Scientist: A tryptophan flanked by cysteines marks this site on peptide methionine sulfoxide reductase MsrB, an enzyme that repairs oxidized methionine.

The target sequence is: MSDLTSPKVNKSDADWREQLTPEQYHILREHGTERPFTGPYWNSTEKGLYRCAACDEPLFLSDTKFDAGCGWPSYFEPVKPGAVTEHRDSTHGMVRTEIRCANCGGHLGHVFPDGPPPTGLRYCINGHSMVFEPV

The starting minibinder, 72 residues long, is: QKYNYIEYIYEKFDEEKGMYREALIVYNVLKKRYNLVMYFYDEKTGDAYPYMKTLKDATLEEAKKVAEAFMQ

A model of the two together, with the target as the first chain:
């Protein structure tokens, strides 16, 4: 393991509110989830890289994106190990695994075990949590 | 190129959770099959909470059965 120091992005709520759109802030900082088919990227097939809308860290490659038919952008794995963190979520009488950006702690969505090969995982991610960089 | 069209919507308020149960039956034109999207919707916040289970590449009859069960 290389000896790199990579500090987390650390901003106040006020700074995040100023930087982010209301939709982005609600998703990333308030743990919101957009209604299906209402956000960006759920139907996108363009090649490129999905970055965290808050801190610009790479999160998902288009190569791992698949059509889950669910109305949210879906990926079978992150861009690299450690790009996201997993958190148990017991809210609303459900048990799910929350996915956050590892760099800034922003809420992205959830992961489910009903995805395709090779991982069997479905990262179900809010489109408003990401910005797309085309190749 | 839009391949997925919402054809049926189910909605019922869940008193225990204080949220709506919503289910969308989505037709995929290329596959000629249906997908079922289920979630809880909090009208106060505008947030949806995806349900863990999905149903993909189903017949309409299968999708309706599962949607109706989710409304219970």

Colleague: All the structures and binding effects here are computed, so however plausible, they remain unmeasured.

Scientist: The first round is Y39L+F40R. Binder Y39 lies against target R35 and P36, and binder F40 against target M94. What happens?

Colleague: Predicted binding is about unchanged, so the starting sequence remains the working design. L39 keeps only target P36, R40 has no stable partner, and binder V37 loses target P36. Those lost contacts seem dispensable here.

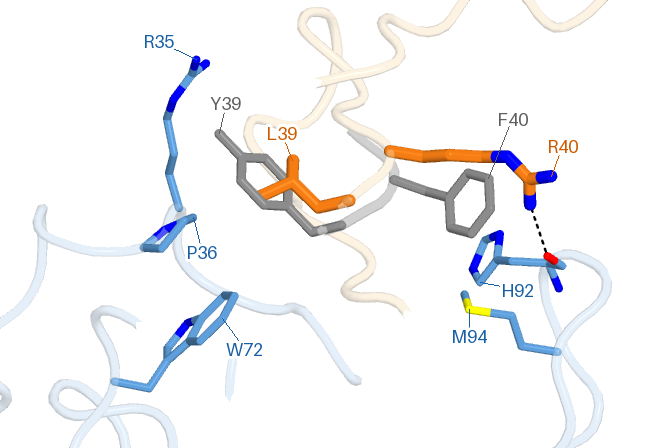
Y39L+F40R near target R35, P36, W72, H92 and M94, with old side chains gray, new ones orange and target residues blue. Dashes in these pictures mark polar contacts in a single prediction; the text counts only contacts that most of the models share.

Scientist: What about V37S+D47H? Binder V37 nestles among target P36, F37, C70 and W72. Binder D47 touches target G32 and hydrogen-bonds to H26 and the T33 backbone.

Colleague: The calculation disfavors the pair and cannot place the binder reliably. Serine may be too polar for that hydrophobic patch, or histidine a poor replacement for aspartate.

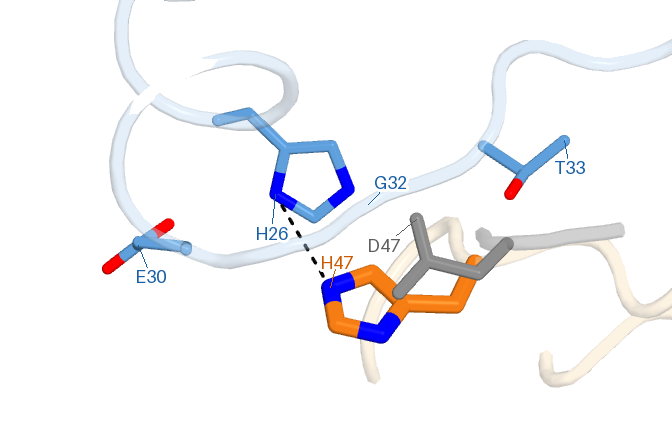
D47H beside target H26, E30, G32 and T33.

Scientist: And N28E+A48S? Binder N28 grazes target D67, while binder A48, on strand 4, forms a backbone-to-backbone hydrogen bond with target T33.

Colleague: Predicted binding is reduced, with no dependable bound structure. Glutamate might repel target D67, or serine might disturb the backbone pairing, but their effects cannot be separated.

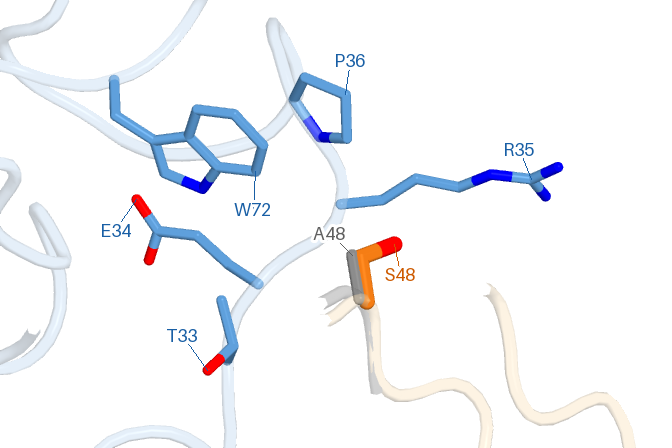
A48S near target T33, E34, R35, P36 and W72.

Scientist: Next is K17Y+M19T+Y39R. Binder K17 hydrogen-bonds to the backbone of target H92, binder M19 rests against that histidine, and Y39 meets target R35 and P36.

Colleague: This is expected to be a weaker binder, and its placement is uncertain. Leucine was tolerated at position 39, so arginine's charge beside target R35 is a possible cause, as is disruption around target H92.

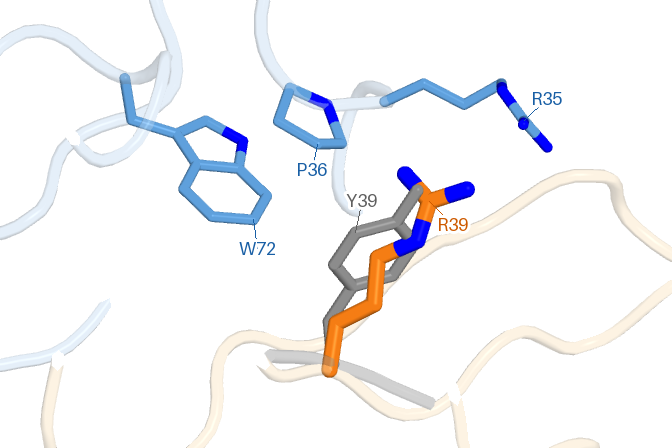
Y39R beside target R35, P36 and W72.

Scientist: How about E22I+L30D+Y41F? Binder E22 forms a salt bridge with target R35, binder Y41 leans on that arginine, and L30 has no lasting target contact.

Colleague: The calculation shows little difference, and the working design stays. F41 keeps the arginine contact, while the salt bridge goes and binder I6 leaves target F37. New contacts may compensate: binder A48 reaches target R35, and binder K56 bonds to the target D67 backbone.

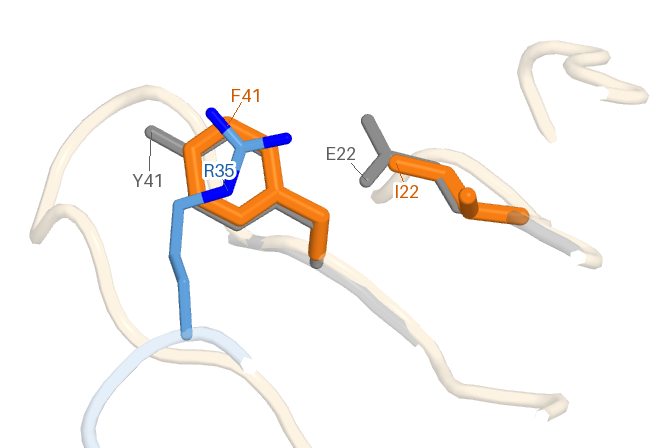
Y41F and E22I around target R35.

Scientist: Then comes Y41F+P50Q. Binder Y41 touches target R35, and binder P50, on strand 4, sits against target W72.

Colleague: That gives a predicted gain, and both substitutions enter the working design. Both old contacts persist. Q50 also touches target F112, hydrogen-bonds to R122 and makes a backbone hydrogen bond with R96. Binder Y51 and M52 now reach target M94. Replacing proline frees a backbone NH and adds a longer polar side chain, which plausibly helps, although P50Q is never tested alone.

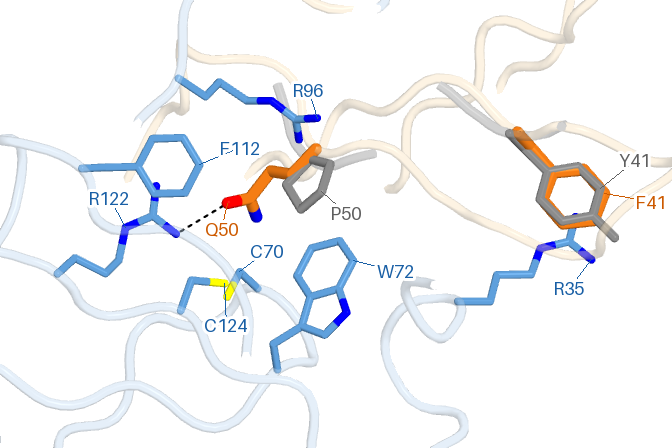
P50Q and Y41F with target R35, W72, R96, F112 and R122.

Scientist: What of F41E+Y49L? Binder F41 lies along target R35, and binder Y49 against target H92.

Colleague: The pair is expected to reduce affinity and is dropped. E41 forms a salt bridge with target R35 as binder E22 loses its own, and L49 touches target H92 and M94. Flat aromatic rings may suit arginine and histidine better, and one salt bridge merely replaces another.

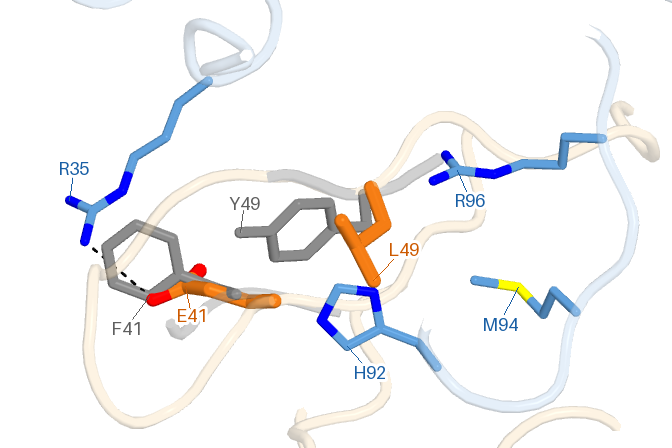
Y49L and F41E near target R35, H92, M94 and R96.

Scientist: Now E22K+L36V. Binder E22 has that salt bridge to target R35, while binder L36, on strand 3, has no regular target partner.

Colleague: Predicted binding is improved, and both are carried forward. Neither new residue holds a target contact, and binder M52 loses target V95 and R96. The contacts don't explain this result.

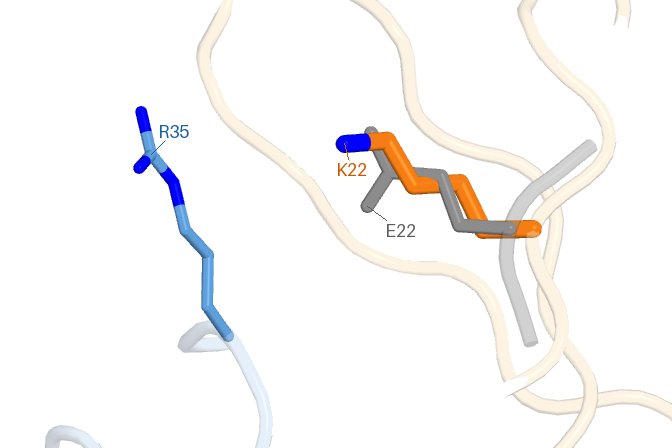
E22K beside target R35.

Scientist: And K2P+I6V? Binder K2 is a loop residue without a settled target contact, and I6, on strand 1, touches target F37.

Colleague: Expected affinity is much the same, so neither is kept. V6 still reaches target F37, suggesting that a smaller hydrophobic side chain suffices.

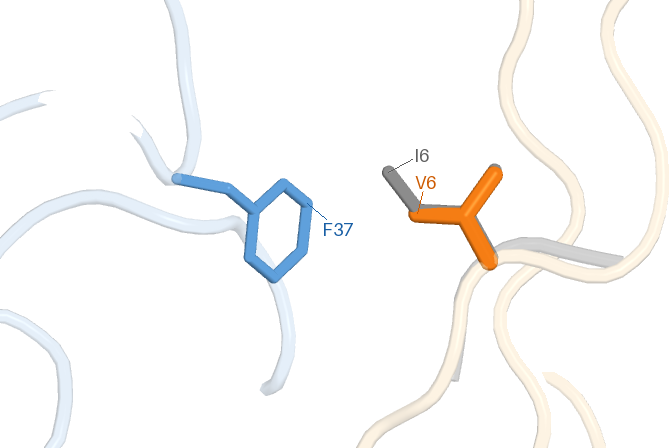
I6V beside target F37.

Scientist: What does I6L+D47M+Y49I do? Binder I6 meets target F37, D47 bonds to target H26 and T33, and Y49 meets target H92.

Colleague: It brings a large predicted loss. M47 touches target H26 but makes neither hydrogen bond, L6 leaves target F37, and I49 retains target H92. Binder M19 also loses target H92, and Q50 its bond to target R122. The missing polar contacts at position 47 are a likely contributor.

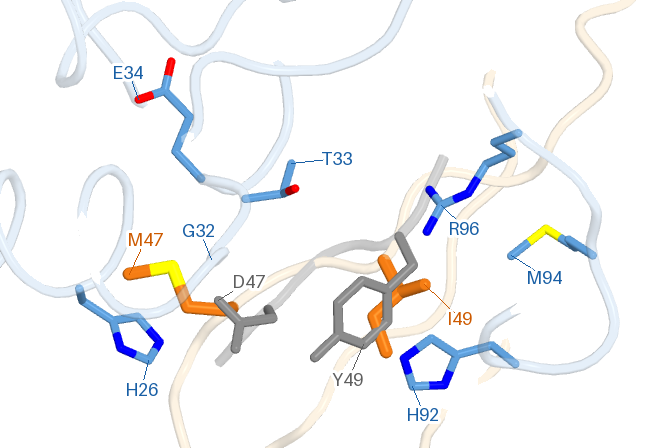
D47M and Y49I with target H26, G32, T33, H92 and M94.

Scientist: Consider A48N+T54W. Binder A48 pairs with the target T33 backbone and touches target R35. Binder T54, in a loop, only brushes target D114 and R122.

Colleague: This is strongly disfavored by the calculation, which finds no trustworthy binding arrangement. Both side chains grow, so crowding at either position is possible.

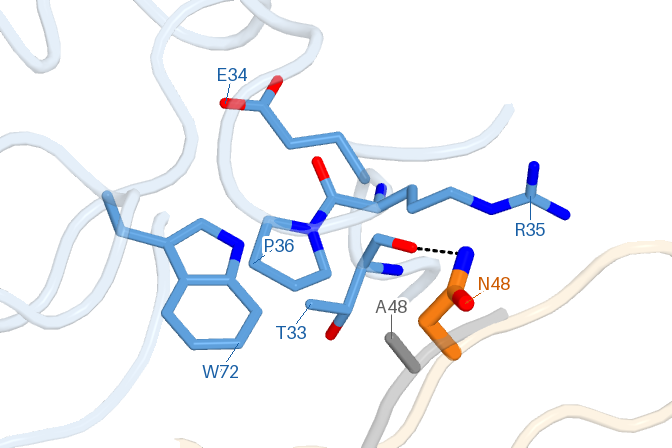
A48N near target T33, E34, R35, P36 and W72.

Scientist: What about Q1Y+Q50W? Binder Q1 has no consistent target contact. Q50 lies against target W72 and F112 and bonds to R96 and R122.

Colleague: A much weaker binder is expected, and its position is too uncertain to describe contacts. Tryptophan may be too bulky for the space beside target W72, though Q1Y could contribute.

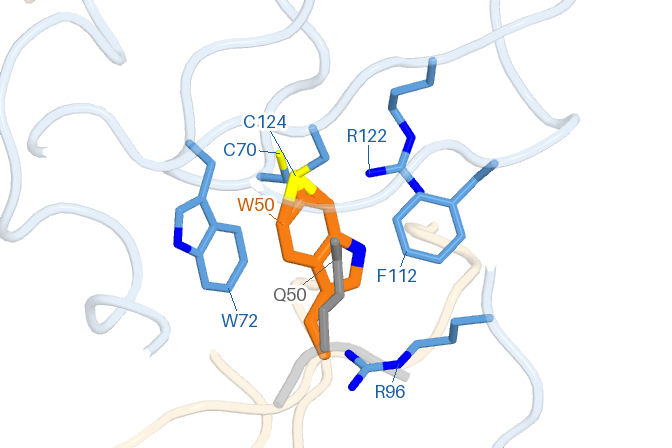
Q50W among target C70, W72, R96, F112, R122 and C124.

Scientist: Next, N4Y+M19F+T54I. Binder N4 hydrogen-bonds to target D67, M19 rests on target H92, and T54 skims target D114 and R122.

Colleague: The calculation favors this set, which becomes the working design. Y4 keeps the bond and lies against target D67 and G69, F19 stays on target H92, and I54 settles against target C70 and R122. Binder N35 gains a bond to the target G69 backbone, while binder K17 and Q50 lose theirs to target H92 and R122, respectively. Closer packing may outweigh those losses, but the credit cannot be divided.

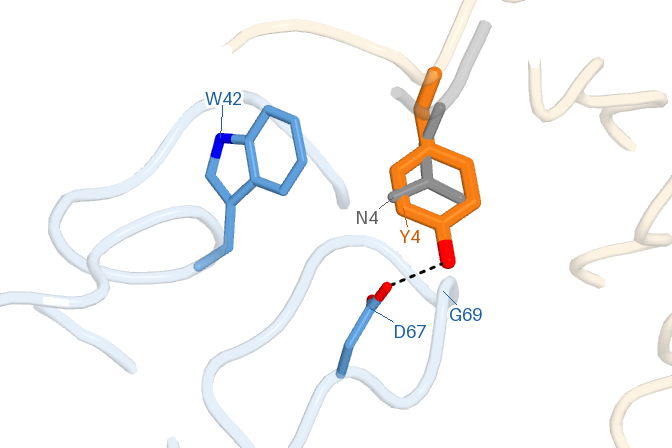
N4Y near target W42, D67 and G69.

Scientist: And Y49I+Y51D? Binder Y49 contacts target H92, and binder Y51 makes only glancing contact with target M94 and F112.

Colleague: Predicted binding is reduced. I49 touches target H92 and M94, D51 stays marginal, and binder F40 loses target M94. Losing the ring at position 49 may matter, as may placing a charge beside hydrophobic residues.

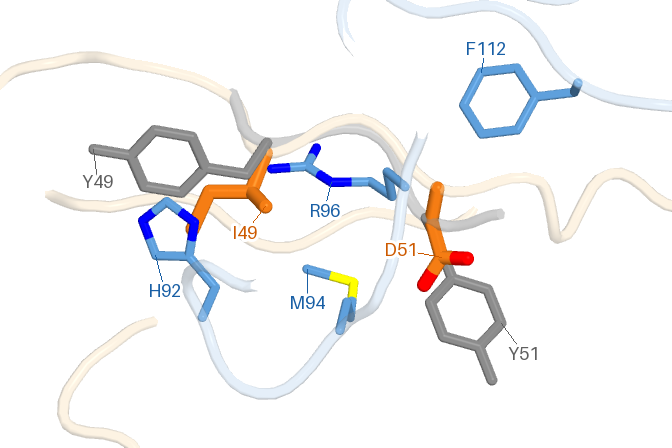
Y49I+Y51D near target H92, M94, R96 and F112.

Scientist: How does K17R+D47N fare? Binder K17 now just grazes target H92 and G93. D47 fits against target H26 and G32, bonding to H26 and the T33 backbone.

Colleague: It is expected to reduce affinity sharply. R17 remains peripheral, and N47 keeps both hydrogen bonds but loses the close packing. Since histidine and methionine here also accompany predicted losses, aspartate's negative charge probably matters, although no round isolates it.

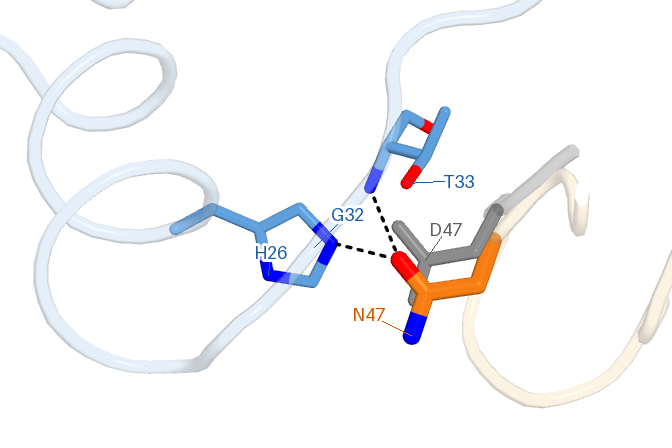
D47N beside target H26, G32 and T33.

Scientist: What about M52L+K56Q? Binder M52 lies against target M94, R96 and F112, and binder K56, on strand 5, lightly touches target D67 and A68.

Colleague: The pair is expected to enhance affinity and is kept. L52 retains target M94 and R96 but not F112, and Q56 hydrogen-bonds to the target A68 backbone. That bond may help, as may leucine's lower flexibility.

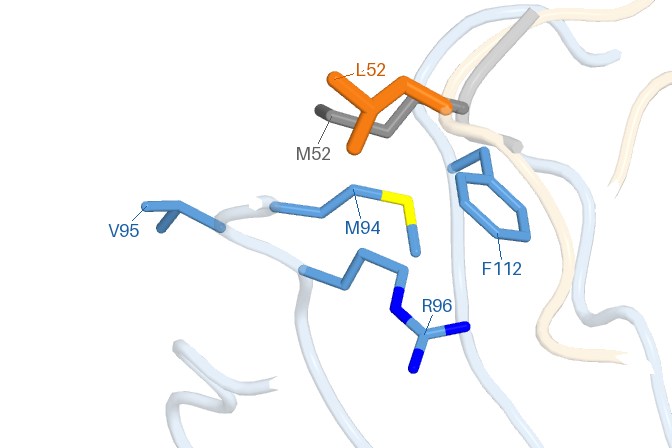
M52L near target M94, V95, R96 and F112.

Scientist: Which design is best overall?

Colleague: This working design, carrying N4Y+M19F+E22K+L36V+Y41F+P50Q+M52L+T54I+K56Q. Its predicted binding is greatly improved over the start, and its interface is modelled with confidence.

Its sequence is: QKYYYIEYIYEKFDEEKGFYRKALIVYNVLKKRYNVVMYFFDEKTGDAYQYLKILQDATLEEAKKVAEAFMQ

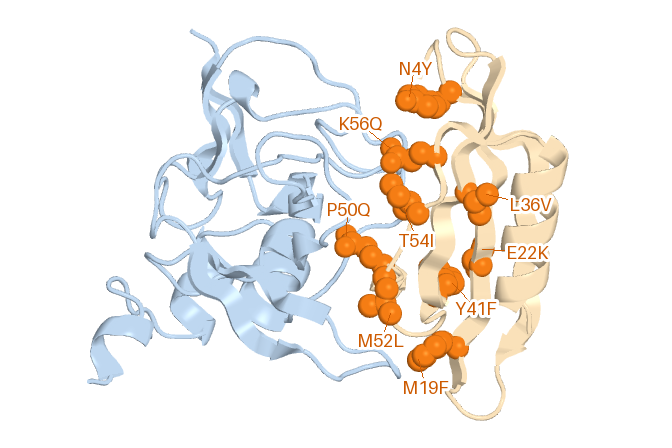
The final complex, with the target pale blue, the binder pale orange and side chains that differ from the start as orange spheres.

Scientist: So what does this target want from a binder?

Colleague: The predictions favor an interface built around binder strand 4. That means aspartate at 47 for target H26 and T33, a small alanine at 48 pairing with the target T33 backbone, an aromatic ring at 49 for target H92, and glutamine at 50 beside target W72 and R96.

Around it, they favor hydrophobic contacts: binder L24, V26 and V37 on target F37, F19 on target H92, F41 along target R35, L52 on target M94, and I54 against target C70 and R122. Binder Y4, N35 and Q56 add hydrogen bonds to the target loop from D67 to G69.

Because substitutions always come in groups, the warnings are inferences. The predictions argue against replacing binder D47, even with asparagine, enlarging A48, putting tryptophan at 50, making 37 polar, or trading the ring at 49 for a branched side chain. A salt bridge to target R35 appears unnecessary.